# An antibody Fv at the end of a PRD helix

The starting design was an antibody Fv modelled against a PRD domain-containing protein from Actinomycetes.

Target: MDRLLAERLDIFERTGQAAPDICRFVRDELHALDAGGGAVTEDSAGTLVSHLLMALQRARDGAALSDFPADETVRAELEGHPDAVERARALAARARSVLGTGLPEQEVRFLALHLALLGQREATR

Starting design: VH: EVQLVQSGAEVKKPGESLKISCKGSGYTFANYLVSWVRQMPGKGLEWMGFIYPKFSIINYAPSFQGQVTISADKSISTAYLQWSSLKASDTAMYYCARRDVRGSNSGMDSWGQGTLVTVSS VL: DIQMTQSPSSLSASVGDRVTITCRASQSIGIGLAWYQQKPGKAPKLLIYAADTLQSGVPSRFSGSGSGTDFTLTISSLQPEDFATYYCQQVYVGPYTFGQGTKVEIK

The predicted pose of the binder on its target:
């Protein structure tokens, strides 16, 4: 894992923005993405890391996104990326298994958007 | 010497926008949390939120979420607190303060001098 | 949110007195507590962090103690320059709430 990306994760943990078990889960997911041949760096995955940490922490706190002004834009963008939606749902299922925390549909959609961008980088190698 | 220098006092009317600033010097600005703290006249301290400028990581206290915007410009070592539409109840002293993220139990070890915001019709 | 409750809300004391201020958290915060001094018209000043660690440049008459939910700031011999309002703050988990303050007055 890229050094700057690891630092981003460490800040969330040290400031208490995300619980230690959530931070470990996200580290493990990033390692799996990196092992799959993706370029998992601060440039490629920094926003993904922050979003995923906060989404999981919000879901645990019962403060999930319920009002999201750009929801129709996200939905339209995802219609071209069904594989990214499947990857996001699989990640959410693993989160429920490991953390006991489900992600609501809006959070899964935003995760899918980030995974679609990362998948484009994997395809170009 | 570590310093946080805030922009000057503001007198505004309800409905107006405002952006106040906090400039850090004498340290690596991007590596410290910048917190904002409100103190209404004659009242105690209220933590509003922070920014970690290096990664633009922002957190708000629930009562301030959606009421203000915290931001920073690393290139000029400056953090900002911003209102899109001020209310009379926003009349207060506003402090910025830094906090070392490398210590898990650190306090806010350097404070700006404060910016008095007065909102009246 | 973790609520921080200070006692007393105000006190009067003479120069040389031992002053004790307490702060209670609504749930455990470990040692994640800071103490601040604020004089009228001035920004707060960090005195103590990590419950008992004295900030550089703070006189040794200030001390802190406690862990979990109950914390104490002690001024061993009150000086004229110690008239101020004192705040505790939990720095354990956001939002990083302050206590309501304790005003220390001479006489």
């Amino acid at each position: 894992m890229d050094r700057l990306l690891a630092e981003r994760l460490d800040i969330f943990e040290r400031t208490g923005q995300a619980a230690p078990d959530i931070c470990r889960f996200v580290r493990d997911e990033l390692h799996a993405l990196d092992a799959g041949g993706g370029a998992v760096t601060e440039d490629s995955a920094g926003t993904l890391v922050s979003h995923l940490l906060m989404a999981l922490q919000r879901a645990r706190d019962g403060a999930a996104l319920s009002d999201f002004p750009a929801d129709e834009t996200v939905r339209a963008e995802l219609e071209g990326h069904p594989d990214a939606v499947e990857r996001a749902r699989a990640l959410a299922a693993r989160a429920r298994s490991v953390l006991g925390t489900g992600l609501p549909e809006q959070e899964v959609r935003f995760l899918a958007l980030h995974l679609a961008l990362l998948g484009q980088r994997e395809a170009t190698r | 010497e570590v310093q946080l220098v805030q922009s000057g006092a503001e007198v505004k009317k309800p409905g107006e926008s405002l952006k106040i600033s906090c400039k850090g010097s004498g340290y690596t600005f991007a590596n410290y949390l910048v917190s904002w703290v409100r103190q209404m006249p004659g009242k105690g301290l209220e933590w509003m939120g922070f920014i970690y400028p290096k990664f633009s990581i922002i957190n708000y206290a629930p009562s301030f979420q959606g009421q203000v915007t915290i931001s920073a410009d690393k290139s000029i070592s400056t953090a900002y607190l911003q209102w899109s539409s001020l209310k009379a109840s926003d009349t207060a002293m506003y402090y910025c303060a830094r906090r070392d993220v490398r210590g898990s139990n650190s306090g806010m070890d350097s404070w700006g001098q404060g910016t008095l915001v007065t909102v009246s019709s | 949110d973790i609520q921080m409750t200070q006692s007393p809300s105000s006190l009067s004391a003479s120069v040389g007195d031992r002053v004790t201020i307490t702060c209670r958290a609504s749930q455990s915060i470990g040692i994640g507590l800071a103490w601040y001094q604020q004089k009228p018209g001035k920004a707060p000043k960090l005195l103590i962090y990590a419950a008992d660690t004295l900030q550089s440049g703070v006189p040794s008459r200030f001390s802190g103690s406690g862990s979990g939910t109950d914390f104490t700031l002690t001024i061993s011999s009150l000086q004229p320059e110690d008239f101020a309002t004192y705040y505790c703050q939990q720095v354990y988990v956001g939002p990083y709430t302050f206590g309501q303050g304790t005003k220390v007055e001479i006489k």

Every structure and outcome here was computed, and no binding was measured. Binder residues carry H: or L: for the heavy or light chain and are numbered sequentially along each chain. Target residues have no prefix.

The Fv sat on a helix near the target's N-terminus and the loop after it, mainly through CDR-H2. H:K54 formed a salt bridge with E7, while H:Y52, H:F55 and H:I57 gathered around the hydrophobic I11. Toward the helix end, H:L33 and H:F50 lay against T15, H:F50 and H:N59 met Q17, and L:Y96 hydrogen-bonded to the T15 backbone.

## CDR-H2 and CDR-L3

The first candidate combined H:K54→Y, at the salt bridge to E7, with H:I57→T, where isoleucine rested on I11 and F12. Predicted binding was greatly reduced, and the Fv could not be placed reliably. Losing the charge pair, the hydrophobic cover or both may have been responsible.

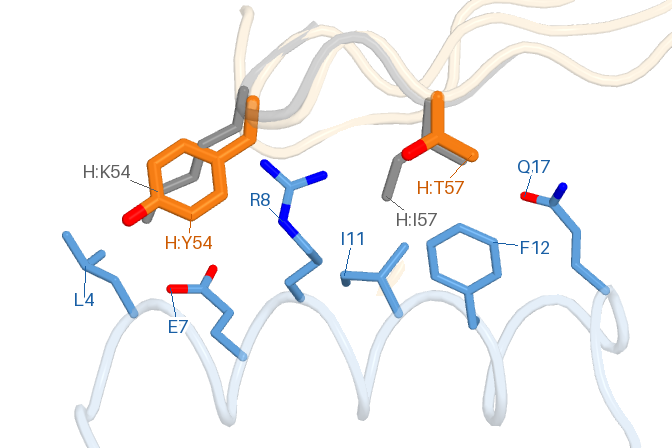
H:K54→Y and H:I57→T are laid onto the earlier pose near E7, I11 and F12, with old side chains gray, new ones orange and target residues blue. Throughout, dashed lines are the polar contacts of just the one model drawn; the text counts only contacts that most of the models share.

L:V93→H replaced a CDR-L3 valine that only grazed G16. This single substitution was expected to hurt severely. No dependable pose emerged, and so faint a contact hardly explains the loss, though the larger ring may have crowded the target's loop.

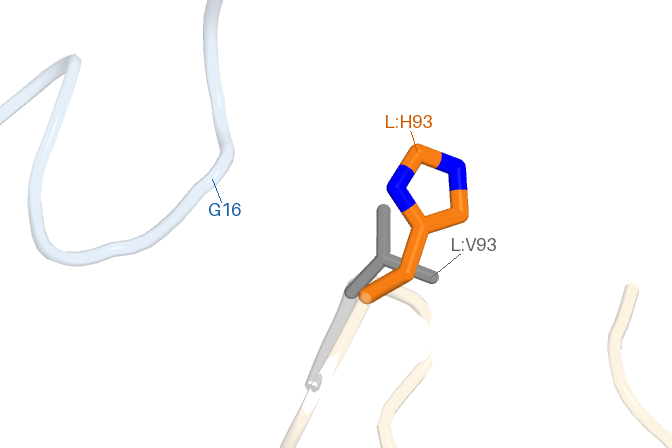
L:V93→H is overlaid on the earlier pose beside target G16.

Next came H:K54→I with H:I57→Y, again changing the partner of E7 and the side chain over I11 and F12. Predicted binding fell steeply, leaving no clear docking arrangement. Isoleucine cannot pair with a carboxylate, and tyrosine may have been too bulky, but their effects could not be separated.

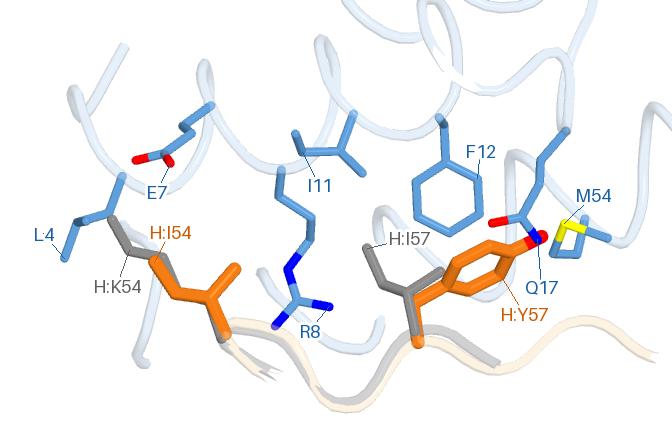
H:K54→I and H:I57→Y are superimposed on the earlier pose near target E7, I11, F12 and Q17.

H:F55→Y added a hydroxyl to the ring lying against E7, R8, I11 and E42, while H:N59→I replaced an amide next to Q17. Predicted binding was essentially unchanged, so the start remained the working design. The tyrosine traded I11 for L4 and hydrogen-bonded to E7, with a backbone hydrogen bond to R8 as well. H:I59 touched Q17 and M54, and L:Y96 gained packing against T15 and a hydrogen bond to Q17. The cost of stripping water from polar groups may have offset these additions.

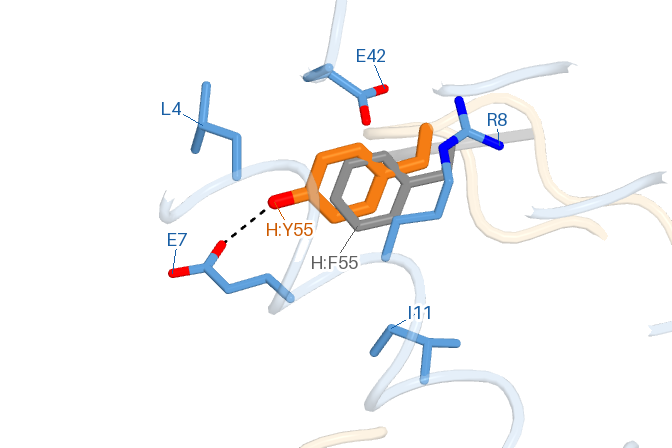
H:F55→Y is shown among target L4, E7, R8, I11 and E42.

## CDR-H3 and the neighbouring loops

One candidate shrank two side chains: H:Y52→T removed a ring from I11, and H:V101→A trimmed a CDR-H3 residue that brushed I11, R14 and T15. The pair was expected to hurt badly. The complex had no reliable pose, plausibly because too little nonpolar surface remained around I11.

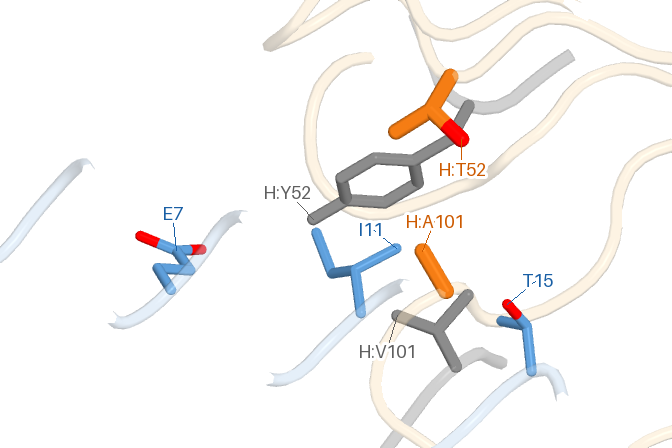
H:Y52→T and H:V101→A appear with target E7, I11 and T15.

H:K54→E reversed the charge facing E7, and L:V93→T put a polar residue of similar size at the light contact with G16. Predicted binding was sharply reduced, and the Fv's placement became uncertain. Repulsion between the two glutamates is the simplest reading, although the threonine was not tested alone.

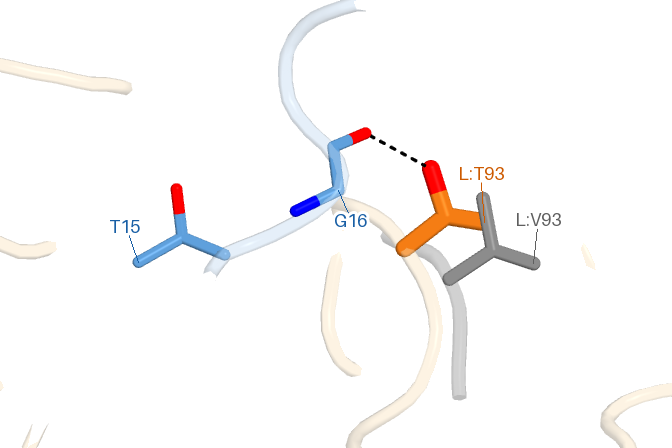
L:V93→T is shown beside target T15 and G16.

H:S104→K and H:N105→T changed two CDR-H3 residues that had no lasting contact with the target. Predicted binding improved, and both entered the working design. H:K104 just reached R14, while H:T105 stayed clear. A glancing contact between two positive residues does not explain the gain, which might instead reflect the shape of the loop.

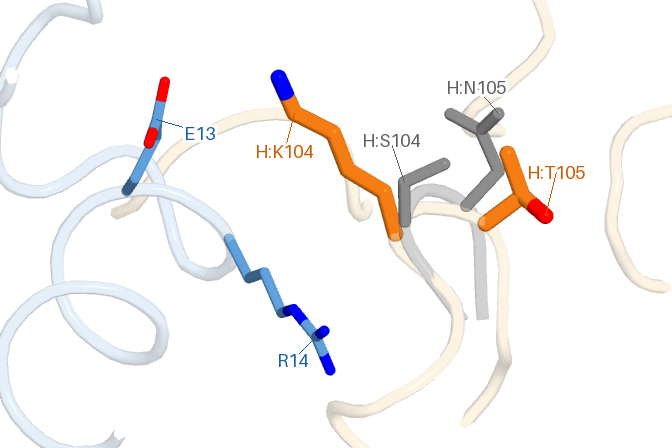
H:S104→K and H:N105→T appear near target E13 and R14.

H:K54→R offered E7 a different cation, and H:V101→D placed an acid where valine skimmed I11, R14 and T15. Together they were expected to hurt greatly, and no trustworthy pose resulted. Burying a carboxylate near I11 could be costly, or arginine's longer reach may have fitted poorly. Keeping the positive charge was not enough in this pairing.

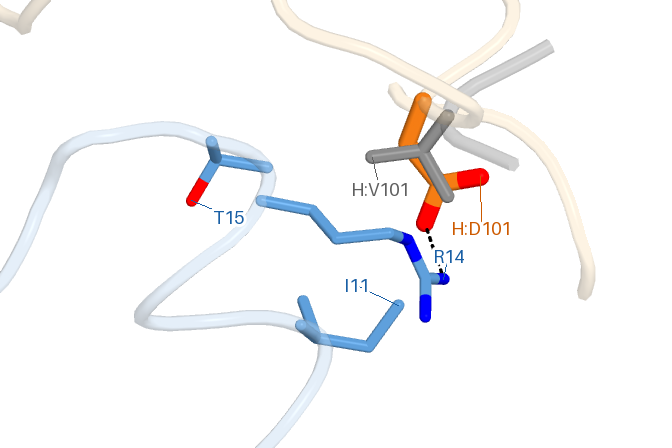
H:V101→D is shown with target I11, R14 and T15.

H:R102→K exchanged one basic residue for another at a marginal contact with R14. This substitution was expected to help and was carried forward. The lysine made no persistent contact, so the benefit may have come from easing an unfavorable approach between two arginines.

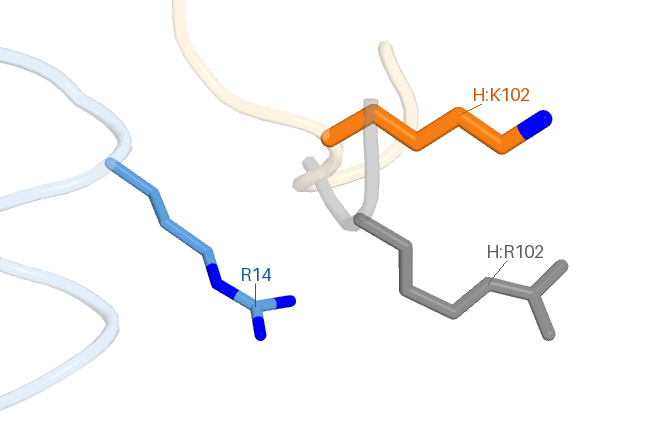
H:R102→K is shown near target R14.

## Along the helix, from L4 to T15

H:F55→L put a smaller, aliphatic side chain where phenylalanine met E7, R8, I11 and E42. It came with L:G32→A, at a CDR-L1 position without stable target contact. Predicted binding improved, and the working design took both. The leucine kept E7, R8 and E42, exchanged I11 for L4, and gained a backbone hydrogen bond to R8. H:I57 now reached R8 too, and H:K102 made a backbone hydrogen bond to R14. Leucine may have let CDR-H2 settle more snugly, although L:A32, still off the target, could have contributed indirectly.

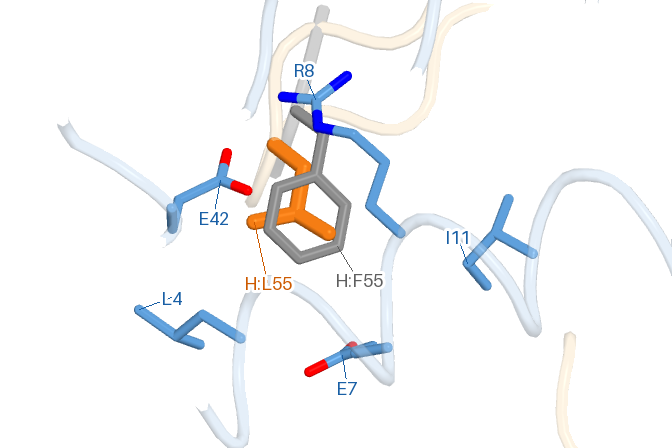
H:F55→L is shown among target L4, E7, R8, I11 and E42.

H:F50→I removed the ring against T15 and Q17, while H:G103→T added a side chain where glycine lightly touched R14. The result was a large reduction in predicted binding, with no well-defined pose. The flat ring may have been needed at the helix end, or CDR-H3 may have relied on glycine's backbone freedom.

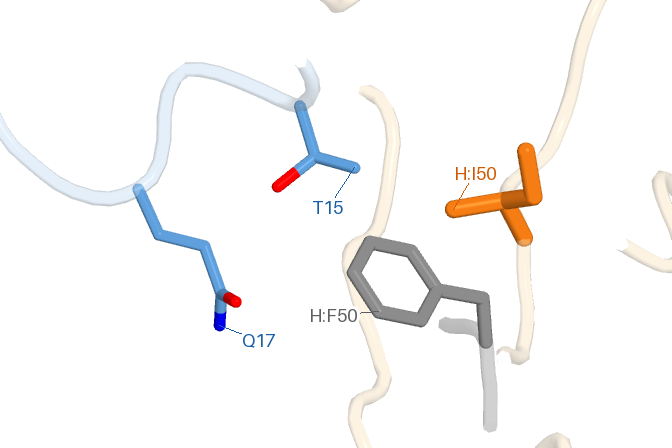
H:F50→I appears beside target T15 and Q17.

H:K104→T shortened a lysine that by now lay against R14, and L:G94→E added an acid where glycine grazed T15 and G16. Predicted binding was much reduced. The pose shifted, with H:T104 still against R14 and L:E94 brushing only T15. Glutamate may have lacked room beside the target's loop, though losing the lysine could also have mattered.

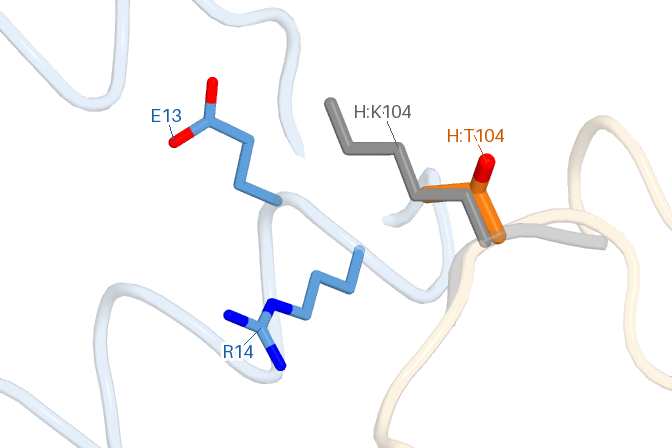
H:K104→T is shown with target E13 and R14.

H:L55→T altered only the leucine that contacted L4, E7, R8 and E42. It was expected to hurt considerably, and the Fv no longer docked convincingly. Short, polar threonine probably could not cover L4 and the nonpolar stems of the charged residues, a surface suited to larger side chains.

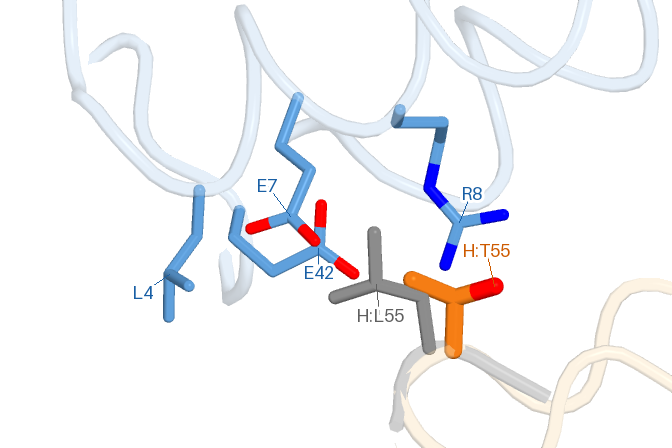
H:L55→T is laid onto the earlier pose among target L4, E7, R8 and E42.

## CDR-L3 and the loop at G16

L:V93→S replaced a valine that now rested against G16, and L:P95→V replaced a proline with no consistent target contact. Predicted binding improved, and both were kept. The serine only skimmed T15 and G16, and L:V95 stayed off the target, but L:G94 between them formed a backbone-to-backbone hydrogen bond with G16. H:V101 gained a backbone hydrogen bond to R14 as H:K102 lost its own, and a hydrogen bond from H:N59 to Q17 disappeared. A smaller side chain, release of the proline constraint, or both may have let the backbones align.

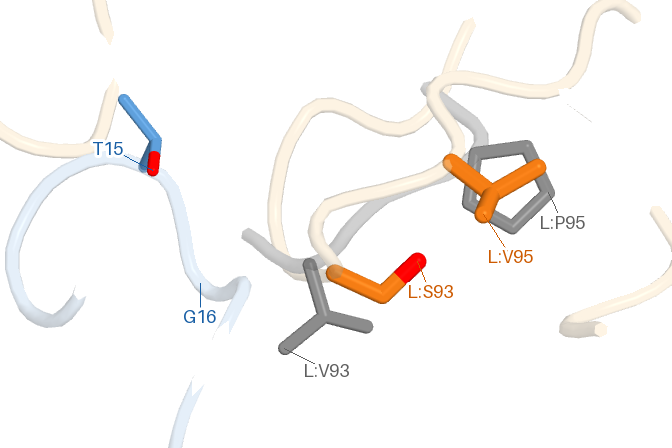
L:V93→S and L:P95→V appear beside target T15 and G16.

## The interface as a whole

That candidate was the best overall, with a confidently modelled interface and predicted binding far above the start. It carried H:F55→L, H:R102→K, H:S104→K, H:N105→T, L:G32→A, L:V93→S and L:P95→V.

Final design: VH: EVQLVQSGAEVKKPGESLKISCKGSGYTFANYLVSWVRQMPGKGLEWMGFIYPKLSIINYAPSFQGQVTISADKSISTAYLQWSSLKASDTAMYYCARRDVKGKTSGMDSWGQGTLVTVSS VL: DIQMTQSPSSLSASVGDRVTITCRASQSIGIALAWYQQKPGKAPKLLIYAADTLQSGVPSRFSGSGSGTDFTLTISSLQPEDFATYYCQQVYSGVYTFGQGTKVEIK

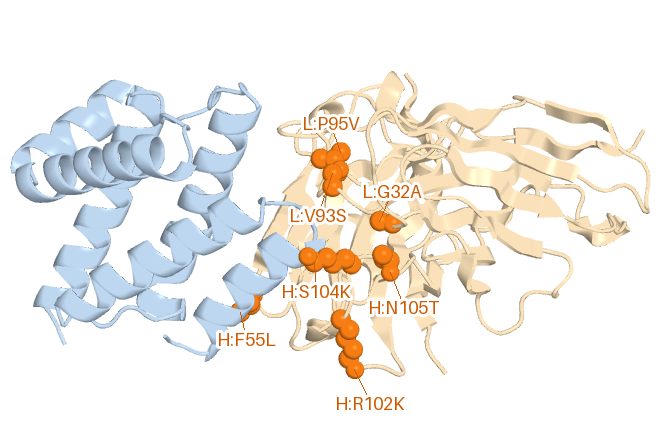
The final complex shows the target in pale blue and the binder in pale orange, with side chains that differ from the start as orange spheres.

The predictions favored a hydrophobic surface along the helix, with a lysine at H:54 facing E7. That surface comprised a sizeable nonpolar residue such as leucine at H:55; H:Y52, H:I57 and H:V101 around I11; and H:L33 and aromatic H:F50 against T15. At the helix end, they favored H:K104 against R14, lysine over arginine at H:102, and backbone hydrogen bonds linking H:V101 to R14, L:Y96 to T15 and L:G94 to G16, with small residues at L:93 and L:94.

The clearest things to avoid, each tested alone, were threonine at H:55 and histidine at L:93. Less certainly, because the substitutions came in pairs, the predictions also disfavored replacing H:K54 or H:I57, removing the rings at H:50 and H:52, shrinking or charging H:V101, and adding side chains at H:G103 or L:G94.